# Side-chain swaps in a minibinder against a bacterial DUF3604 protein

The starting design was an 82-residue minibinder modelled against a bacterial DUF3604 domain-containing protein. All structures and effects on binding described here were computed, and none has been tested by experiment.

Target sequence: MRDPHAGWLQRVQIVKGWVENGEAKERVFDVACSDGLTPDPRTGRCGDNGATVNLADCGVSENKGAVELRTLWTDPTFDPNQRAFYYVRAIENPSCRWSTWDAIRAGVQPSPTMPKTIQERAWSSPVWYAPRV

Starting binder: GTLRFYPSVSPLSPDPGGVRVYLAKLYVLDDGFSTSNYGEIFFIYKRRDDDDDDDSEEEEKRHRKQLMKELKKEAKKKKKSQ

Structure prediction before any mutation:
């Protein structure tokens, strides 16, 4: 049986890499949040959407996250003289790690040294920006 | 000029073999003109039969490191030619 909310998105990000003064730099921007949230102006990050995982059975929240997200985003750091790449990254709601599922099925406690949950991610191929002459 | 993007992520297919697949679009505008870059991404989510703790974060980290290496290479070529 499949949980219809498993794998729903918590947020979508843009990952930017660029060169500045001979140094490669990178930055992550949160650009779309689920559940009616928007990135916090102070931190630039989507807040917690309240999605949780029940570690007894790996059940997940039913009313949190988004099936899809889309937005318009302007790069506030764009410099037409800087070579850069961009790709989109999707962050899912938290879910049980594989090792946690294994422990539940075996009727044992998960290893205390492993994280029990994870927010899985997916990402696109990059778009490259090259400065004009 | 400005650089604008229309990121979009949506599910592409059912969850075959424990793998979730997303369609990602990163649509690019520059100076009022639009261009598009269409990417297909997928999310590997291994299920109960896999002891491997490798996860999507580890895989994405390798991807990002490769992109940073390529970025530095291209910057060096420009610097040497000047």
């Amino acid at each position: 049986m499949r949980d219809p909310h498993a794998g729903w998105l918590q947020r979508v990000q843009i990952v930017k890499g660029w060169v500045e003064n001979g140094e490669a730099k990178e930055r992550v921007f949160d650009v779309a949040c689920s559940d009616g949230l928007t990135p916090d102006p102070r931190t630039g990050r989507c807040g917690d959407n309240g999605a949780t995982v029940n570690l007894a059975d790996c059940g997940v929240s039913e009313n949190k996250g988004a099936v899809e997200l889309r937005t318009l985003w302007t790069d506030p750091t764009f410099d037409p003289n800087q070579r850069a790449f961009y790709y989109v990254r999707a962050i899912e709601n938290p879910s049980c790690r594989w090792s946690t599922w294994d422990a539940i099925r075996a009727g044992v406690q998960p290893s205390p040294t492993m994280p029990k949950t994870i927010q899985e991610r997916a990402w696109s191929s990059p778009v490259w920006y090259a400065p004009r002459v | 000029g400005t650089l604008r993007f229309y990121p979009s992520v949506s599910p592409l297919s059912p969850d075959p073999g424990g793998v979730r697949v997303y369609l990602a679009k990163l649509y690019v505008l520059d100076d009022g003109f639009s261009t598009s870059n269409y990417g297909e991404i997928f999310f590997i989510y291994k299920r109960r039969d896999d002891d491997d703790d490798d996860d999507s974060e580890e895989e994405e980290k390798r991807h990002r490191k490769q992109l940073m290496k390529e970025l530095k290479k291209e910057a060096k070529k420009k610097k040497k030619s000047q």

The binder's first strand paired with the target's backbone at Leu69, Thr71 and Trp73, while its second strand laid Tyr22 and Leu26 on largely hydrophobic target surface. Its helix ran from the target's Arg89 and Arg121, which formed salt bridges with binder Glu60, to a patch around target Phe85 and Trp128. Each trial applied a set of swaps to the running best. Swapped residues always belong to the binder.

1. The binder carrying Phe42 to Leu, Lys46 to Arg and Glu74 to Gly matched the running best in predicted binding and was not retained. Strand position 42 and loop position 46 made no steady contact with the target before or after. In the helix, glycine gave up most of the contact with target Arg83, which suggests that this contact contributed little.

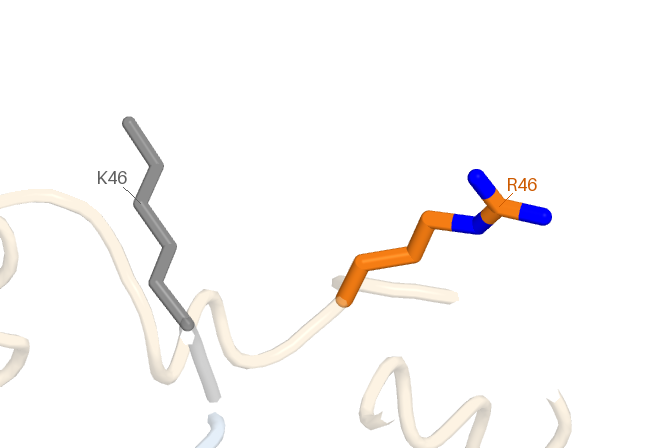
Lys46 to Arg, with the old binder laid onto the new pose and no target residue near enough to draw; close-ups show old side chains in gray, new ones in orange and target residues in blue. The close-ups each come from a single predicted structure, whose polar contacts are dashed; the description keeps to bonds found in a majority of the models.

2. The variant with Ser8 to Gly, His63 to Phe and Leu67 to Tyr brought neither gain nor loss in the model. In the helix, Phe63 kept target Trp123 but lost Tyr87, while Tyr67 exchanged contact with target Trp128 for a hydrogen bond to the backbone of Ser124. These changes may have offset one another. Strand position 8 only grazed the target in either form.

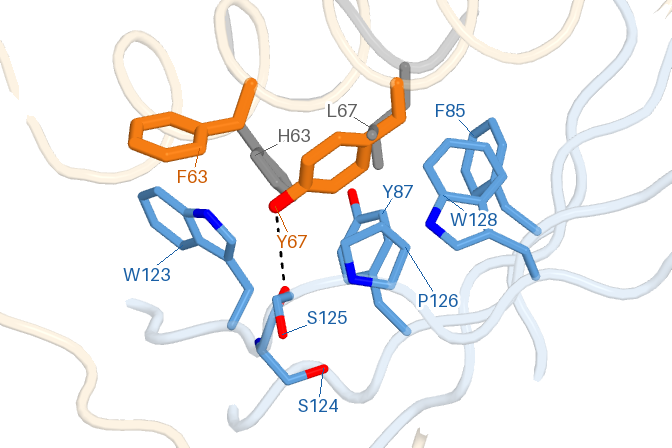
Leu67 to Tyr and His63 to Phe, with target Phe85, Tyr87, Trp123, Ser124, Pro126 and Trp128.

3. With Ala24 to Pro, Arg48 to His and Glu74 to Val, predicted affinity went down. Loop residue Arg48 had lain against target Trp98 and formed a backbone hydrogen bond there, whereas histidine scarcely reached it. Pro24 gained contact with target Trp123 and Ser124, but proline lacks an amide hydrogen and may have strained the second strand. Val74 still touched target Arg83.

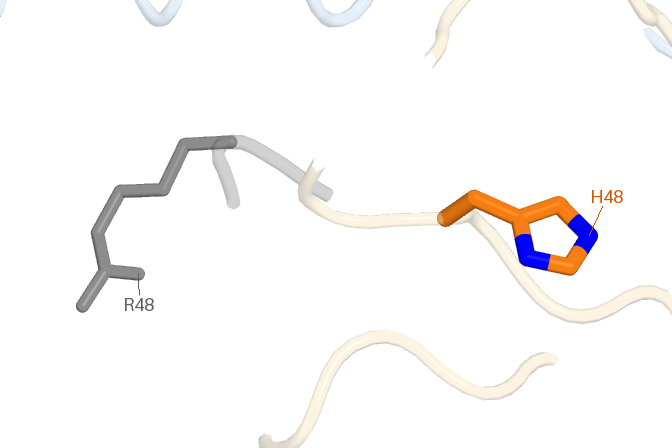
Arg48 to His, with the old binder laid onto the new pose and no target residue near enough to draw.

4. Against the target, the variant with Ser8 to Glu, Glu60 to Leu and Lys78 to Trp was predicted to perform worse than the running best. Leucine still rested against target Arg89 and Arg121 but lost the salt bridges to them and the hydrogen bond to Tyr87, a plausible cost in so basic a site. Glu8 gained a salt bridge to target Arg70 while approaching the like-charged Glu68. Trp78 found no steady partner.

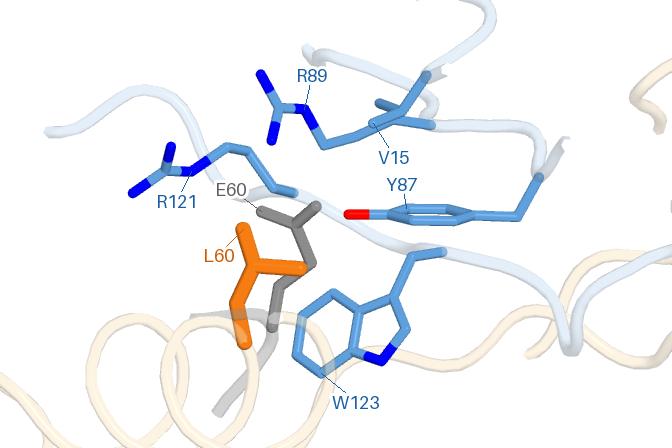
Glu60 to Leu, with target Tyr87, Arg89, Arg121 and Trp123.

5. As for Arg4 to Asp, Tyr6 to Trp and Leu67 to Asp, modelled binding was essentially unaffected. Near the N-terminus, Asp4 hydrogen-bonded to target Thr74, and Trp6 lay on target Leu72 as tyrosine had. Asp67 lost target Tyr87 but remained against Phe85, Pro126 and Trp128. Having accommodated both tyrosine and aspartate, this helix position appeared permissive despite its hydrophobic surroundings.

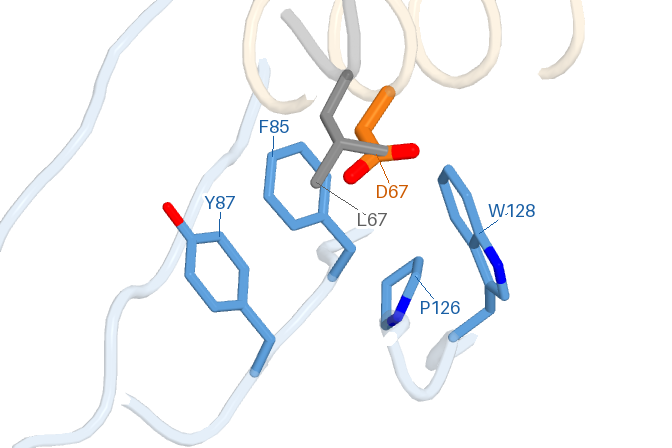
Leu67 to Asp, with target Phe85, Tyr87, Pro126 and Trp128.

6. The consequence of Leu3 to Ala, Asp30 to Leu and Leu71 to Val was preserved binding in the model, and the running best stood. Ala3 lost target Tyr86 but kept its backbone bond to Asp75. Loop position 30 traded a salt bridge to target Arg132 for contact with Phe78, and the shorter Val71 no longer reached target Gly17 or Trp18. Possibly in compensation, binder Phe33 settled against target Tyr86 and binder Gly32 bonded to the backbone of target Ala130.

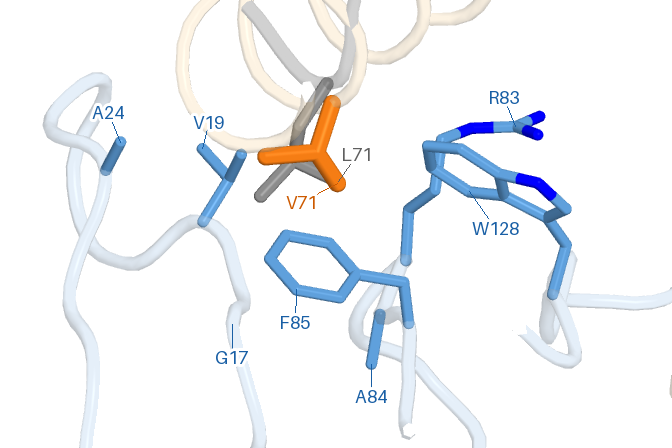
Leu71 to Val, with target Gly17, Val19, Arg83, Ala84, Phe85 and Trp128.

7. The binder carrying Leu3 to Ala, Ala24 to Phe and Ser36 to Tyr outperformed the running best in predicted binding and replaced it. Where Ala24 had only brushed the target, phenylalanine reached from the second strand across Val88, Ala90, Ala122, Trp123 and Ser124. Filling this largely nonpolar surface was the likeliest source of the gain, although the swap was not isolated. Ala3 and the accompanying Gly32 and Phe33 contacts had already appeared without net benefit in trial 6, and Tyr36 made no steady contact.

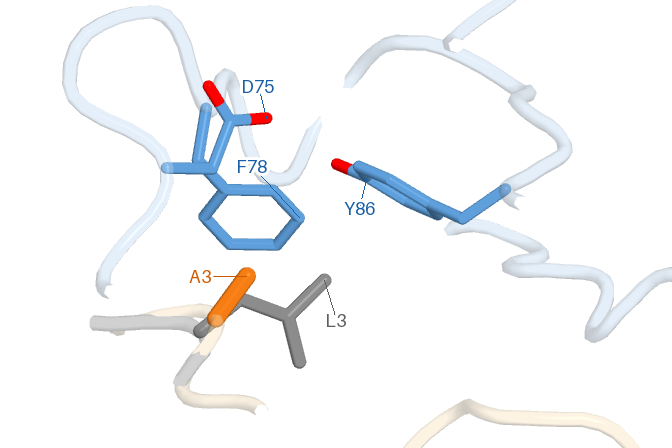
Leu3 to Ala, with target Asp75, Phe78 and Tyr86.

8. The variant with Ala3 to Ile, Val9 to Tyr and Asp49 to Leu was dropped, with far weaker predicted binding. Valine had fitted against target Leu9, Val12 and Ala90. Tyrosine kept the strand's backbone pairing but lost Val12, and binder Tyr22 lost target Leu9, suggesting that the ring was too bulky. Ile3 added target Tyr129, while binder Ser34 lost its hydrogen bonds to target Trp128. Leu49 retained a backbone bond to target Trp98.

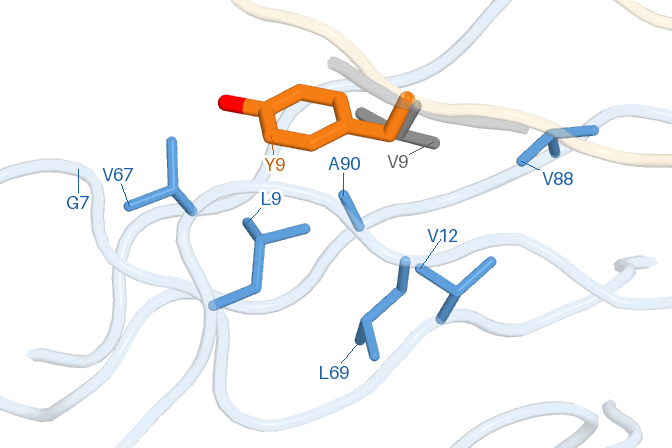
Val9 to Tyr, with target Leu9, Val12, Leu69 and Ala90.

9. With Gly1 to Val, Phe5 to Tyr and Leu26 to Lys, predicted affinity fell sharply. The pose shifted, leaving Tyr5 without the backbone pairing and ring contact that phenylalanine had made with target Trp73. Lys26 abandoned target Tyr86, Tyr87, Val88 and Val127 for a salt bridge to Glu92, and Val1 landed on target Val67. Either a new hydroxyl or a new charge on hydrophobic surface could have dislodged the strands.

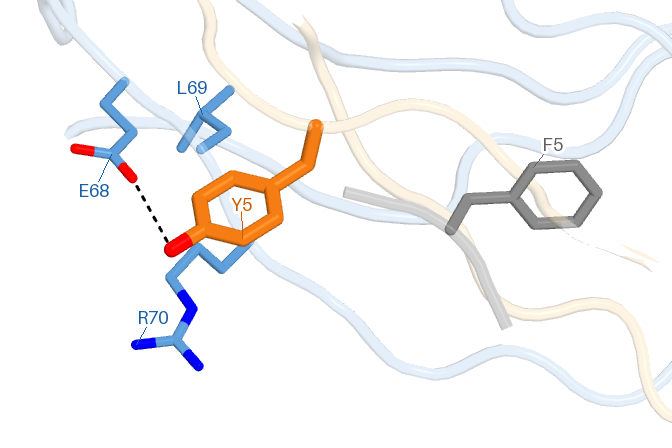
Phe5 to Tyr, with the old binder laid onto the new pose, beside target Glu68, Leu69 and Arg70.

10. Against the target, the variant with Asp15 to Ser, Phe33 to Tyr and Glu60 to Gln performed worse in the model than the running best. Gln60 hydrogen-bonded to target Tyr87 and Arg89 but could form no salt bridge, echoing trial 4. In the loop, Tyr33 lost target Phe78, Tyr86 and Val127 while gaining Arg132, and its neighbors lost their backbone bonds to target Trp128 and Ala130. Either change could explain the decline; position 15 stayed clear of the target.

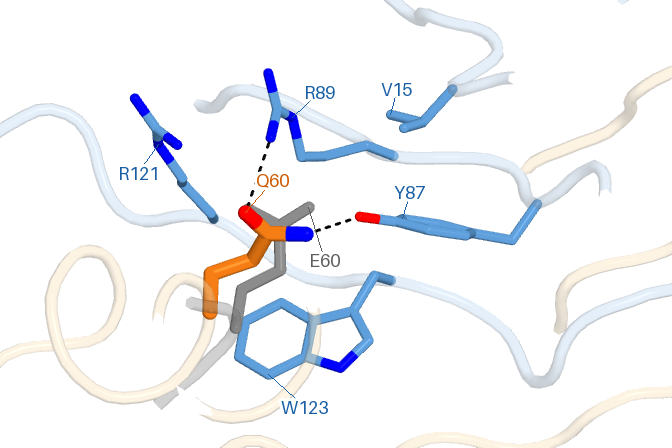
Glu60 to Gln, with target Tyr87, Arg89, Arg121 and Trp123.

11. In the case of Phe5 to Leu, Val9 to Pro and Phe43 to Thr, predicted binding suffered greatly. Proline cannot donate a backbone hydrogen bond, and position 9 lost both its pairing with target Leu69 and its hydrophobic seat. The pose moved, with Leu5 lying on target Ile14 and Val88 instead of Trp73 and Tyr86. On the third strand, Thr43 gave up target Ala122 and Trp123. Broken strand pairing was a plausible cause, though not an isolated one.

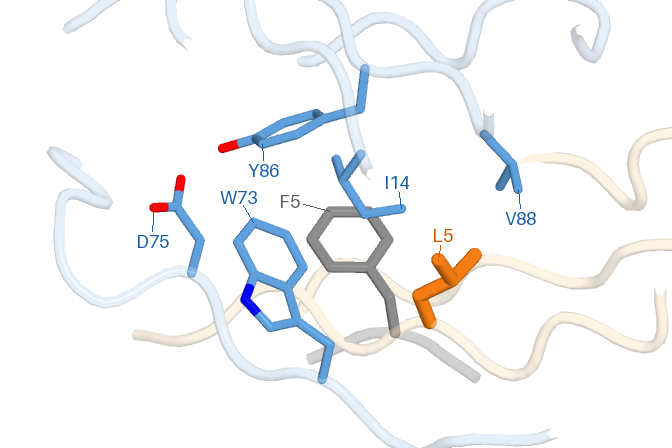
Phe5 to Leu, with target Ile14, Trp73, Tyr86 and Val88.

12. Phe43 to Met, Met68 to Gln and Leu71 to Val together preserved modelled binding and were not carried forward. Methionine covered target Ala122 and Trp123 as phenylalanine had. In the helix, Gln68 stayed against target Ala24 and Phe85 and hydrogen-bonded to the backbone of Lys25. Val71 again lost target Gly17 and Trp18 without evident cost, so a smaller aliphatic residue seemed sufficient there.

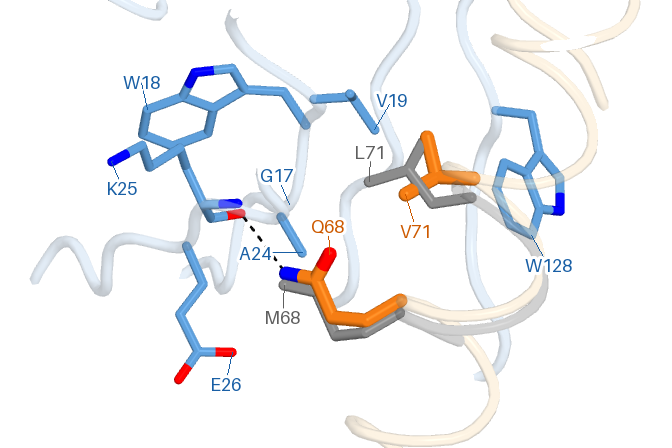
Leu71 to Val and Met68 to Gln, with target Gly17, Trp18, Val19, Ala24, Lys25 and Trp128.

13. The binder carrying Asp15 to Gln, Phe24 to Arg and Asp50 to Leu fell far short of the running best in predicted binding. Arg24 kept none of the phenylalanine's contacts, the pose shifted, and binder Arg20 and Tyr22 lost their bonds to target Glu92. Because loop positions 15 and 50 had made little or no contact, the likeliest explanation was a charge placed where the target offered nonpolar surface.

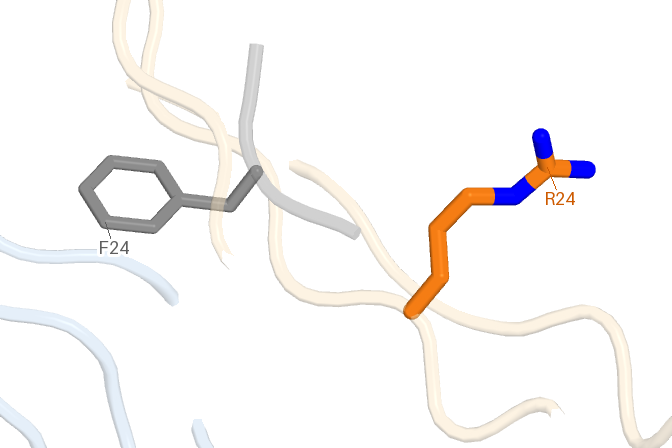
Phe24 to Arg, with the old binder laid onto the new pose and no target residue near enough to draw.

14. The variant with Ala3 to Val, Phe43 to Tyr and Glu74 to Lys showed no predicted gain or loss. Val3 kept target Phe78 but lost the backbone bond to Asp75, and Tyr43 no longer touched the target steadily. Lys74 gained a backbone hydrogen bond with target Arg83 and contact with Trp128. Either the changes balanced or these contacts mattered little.

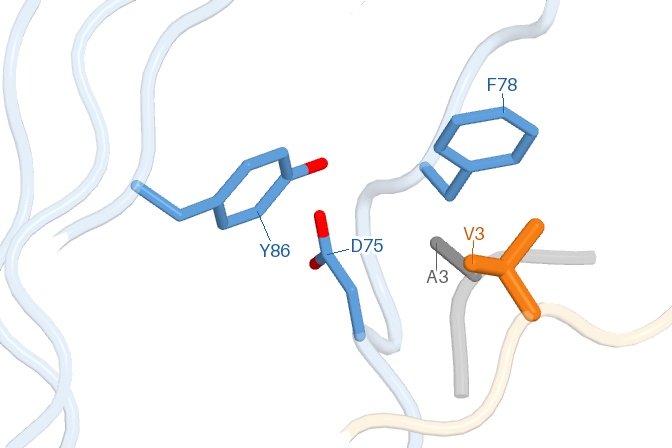
Ala3 to Val, with target Asp75, Phe78 and Tyr86.

15. With Phe5 to Leu, Pro11 to Tyr and Asp49 to Ser, predicted affinity went up, and this variant became the running best. Replacing proline freed a backbone amide, and Tyr11 paired with target Val67 and touched Ala6, probably strengthening the end of the first strand. Beside it, binder Ser10 hydrogen-bonded to target Glu68. Leu5 kept target Trp73 and Tyr86 and added Ile14, so leucine alone was unlikely to explain trial 11. Ser49 lost a backbone bond to target Trp98.

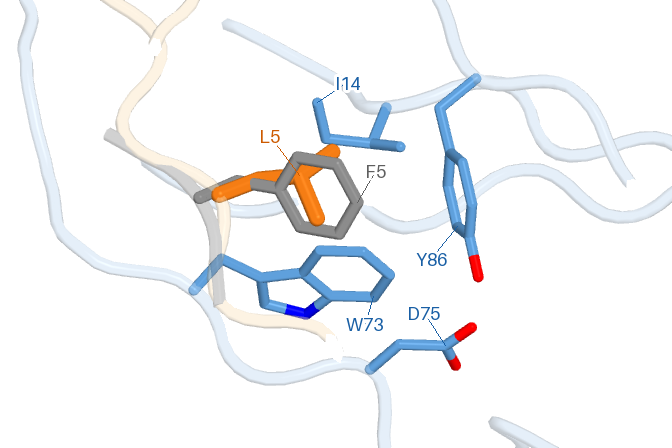
Phe5 to Leu, with target Ile14, Trp73, Asp75 and Tyr86.

16. Against the target, the variant with Arg4 to Thr, Phe33 to Asn and His63 to Phe was computed to perform worse than the running best. Asn33 lost target Tyr86 and Tyr129, the flanking backbone bonds to target Trp128 and Ala130 disappeared, and the pose shifted. Thr4 hydrogen-bonded to target Thr74 and Phe63 added target Pro126, so the loss of the loop's aromatic anchor seemed the more probable cause.

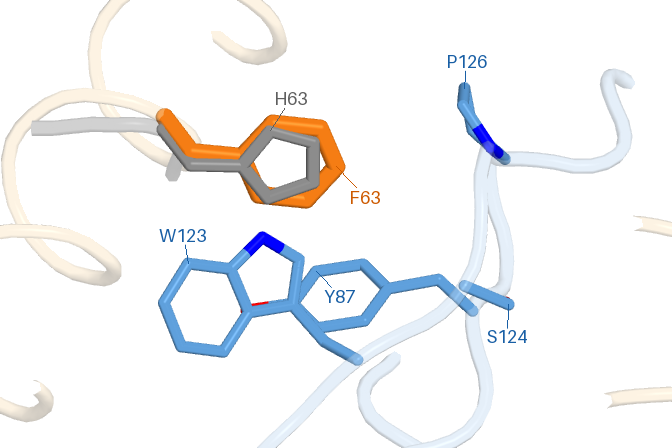
His63 to Phe, with target Tyr87, Trp123, Ser124 and Pro126.

17. As for Phe33 to Asn, Ser34 to Phe and Arg47 to Ile, modelled binding suffered. Phe34 took over the contacts with target Tyr86 and Tyr129 but forfeited serine's hydrogen bonds to Trp128, while Asn33 bonded to target Ala130 and Arg132. Moving the ring along by one residue apparently did not replace the original loop arrangement. Ile47 touched target Arg2, whereas arginine had only grazed Trp98.

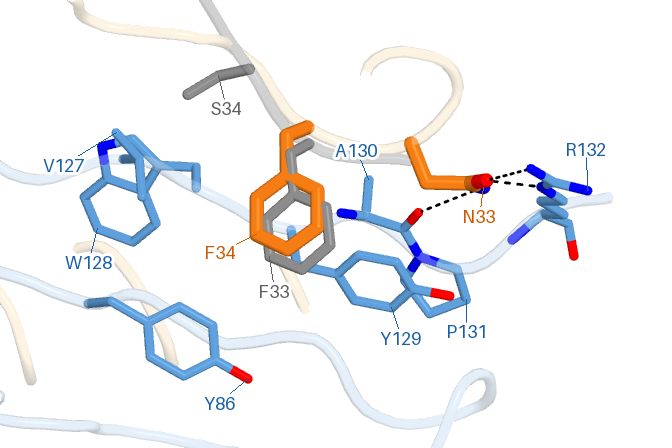
Phe33 to Asn and Ser34 to Phe, with target Tyr86, Trp128, Tyr129, Ala130 and Arg132.

18. The consequence of Ala3 to Ile, Leu26 to Ile and Lys72 to Leu was weaker predicted binding. Ile26 kept target Val88 and Val127, and Leu72 added target Glu23. As in trial 8, Ile3 reached target Tyr129 and binder Ser34 lost its backbone pairing with target Trp128. Binder Gly32 and Phe33 also lost contacts, suggesting that isoleucine at position 3 crowded their loop.

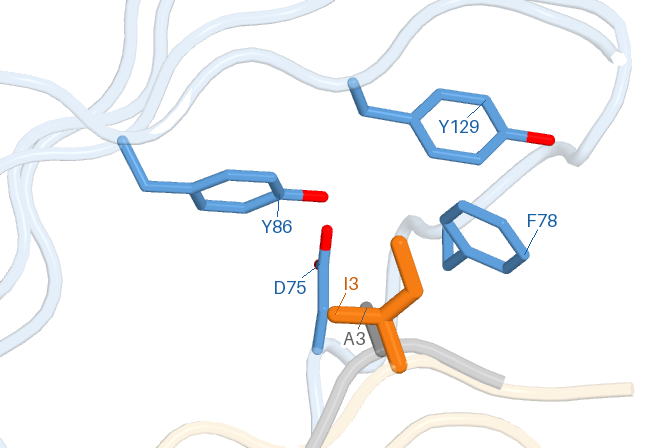
Ala3 to Ile, with target Asp75, Phe78, Tyr86 and Tyr129.

The best design overall came from trial 15 and carried Leu3 to Ala, Phe5 to Leu, Pro11 to Tyr, Ala24 to Phe, Ser36 to Tyr and Asp49 to Ser. It was predicted to bind far better than the starting design, with a confidently modelled interface.

Final binder: GTARLYPSVSYLSPDPGGVRVYLFKLYVLDDGFSTYNYGEIFFIYKRRSDDDDDDSEEEEKRHRKQLMKELKKEAKKKKKSQ

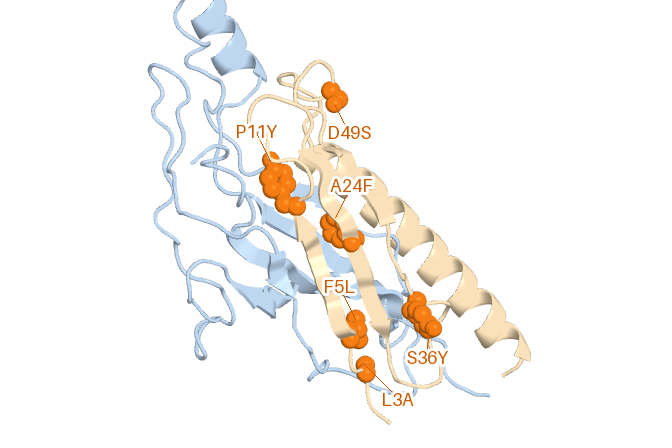
The final complex, with the target in pale blue, the binder in pale orange and side chains that differ from the start as orange spheres.

Although no swap was tested alone, the predictions favored a first strand paired with the target's backbone from Val67 to Trp73, with leucine or phenylalanine at binder position 5, compact valine at 9 and tyrosine in place of proline at 11. On the second strand they favored phenylalanine at 24, over target Val88, Ala90 and Ala122, and leucine at 26. They also favored the loop of Phe33 and Ser34 against target Tyr86, Trp128 and Tyr129, with a small residue at 3 leaving it room. In the helix, Glu60 facing target Arg89 and Arg121 was preferred, while positions 67, 68, 71 and 74 tolerated substitution. The changes to avoid, judging from the variants with weaker predicted binding, were proline at 9 or 24, a bulky ring at 9, positive charge at 24 or 26, added polarity at 5 or 33, isoleucine at 3 and loss of the negative charge at 60.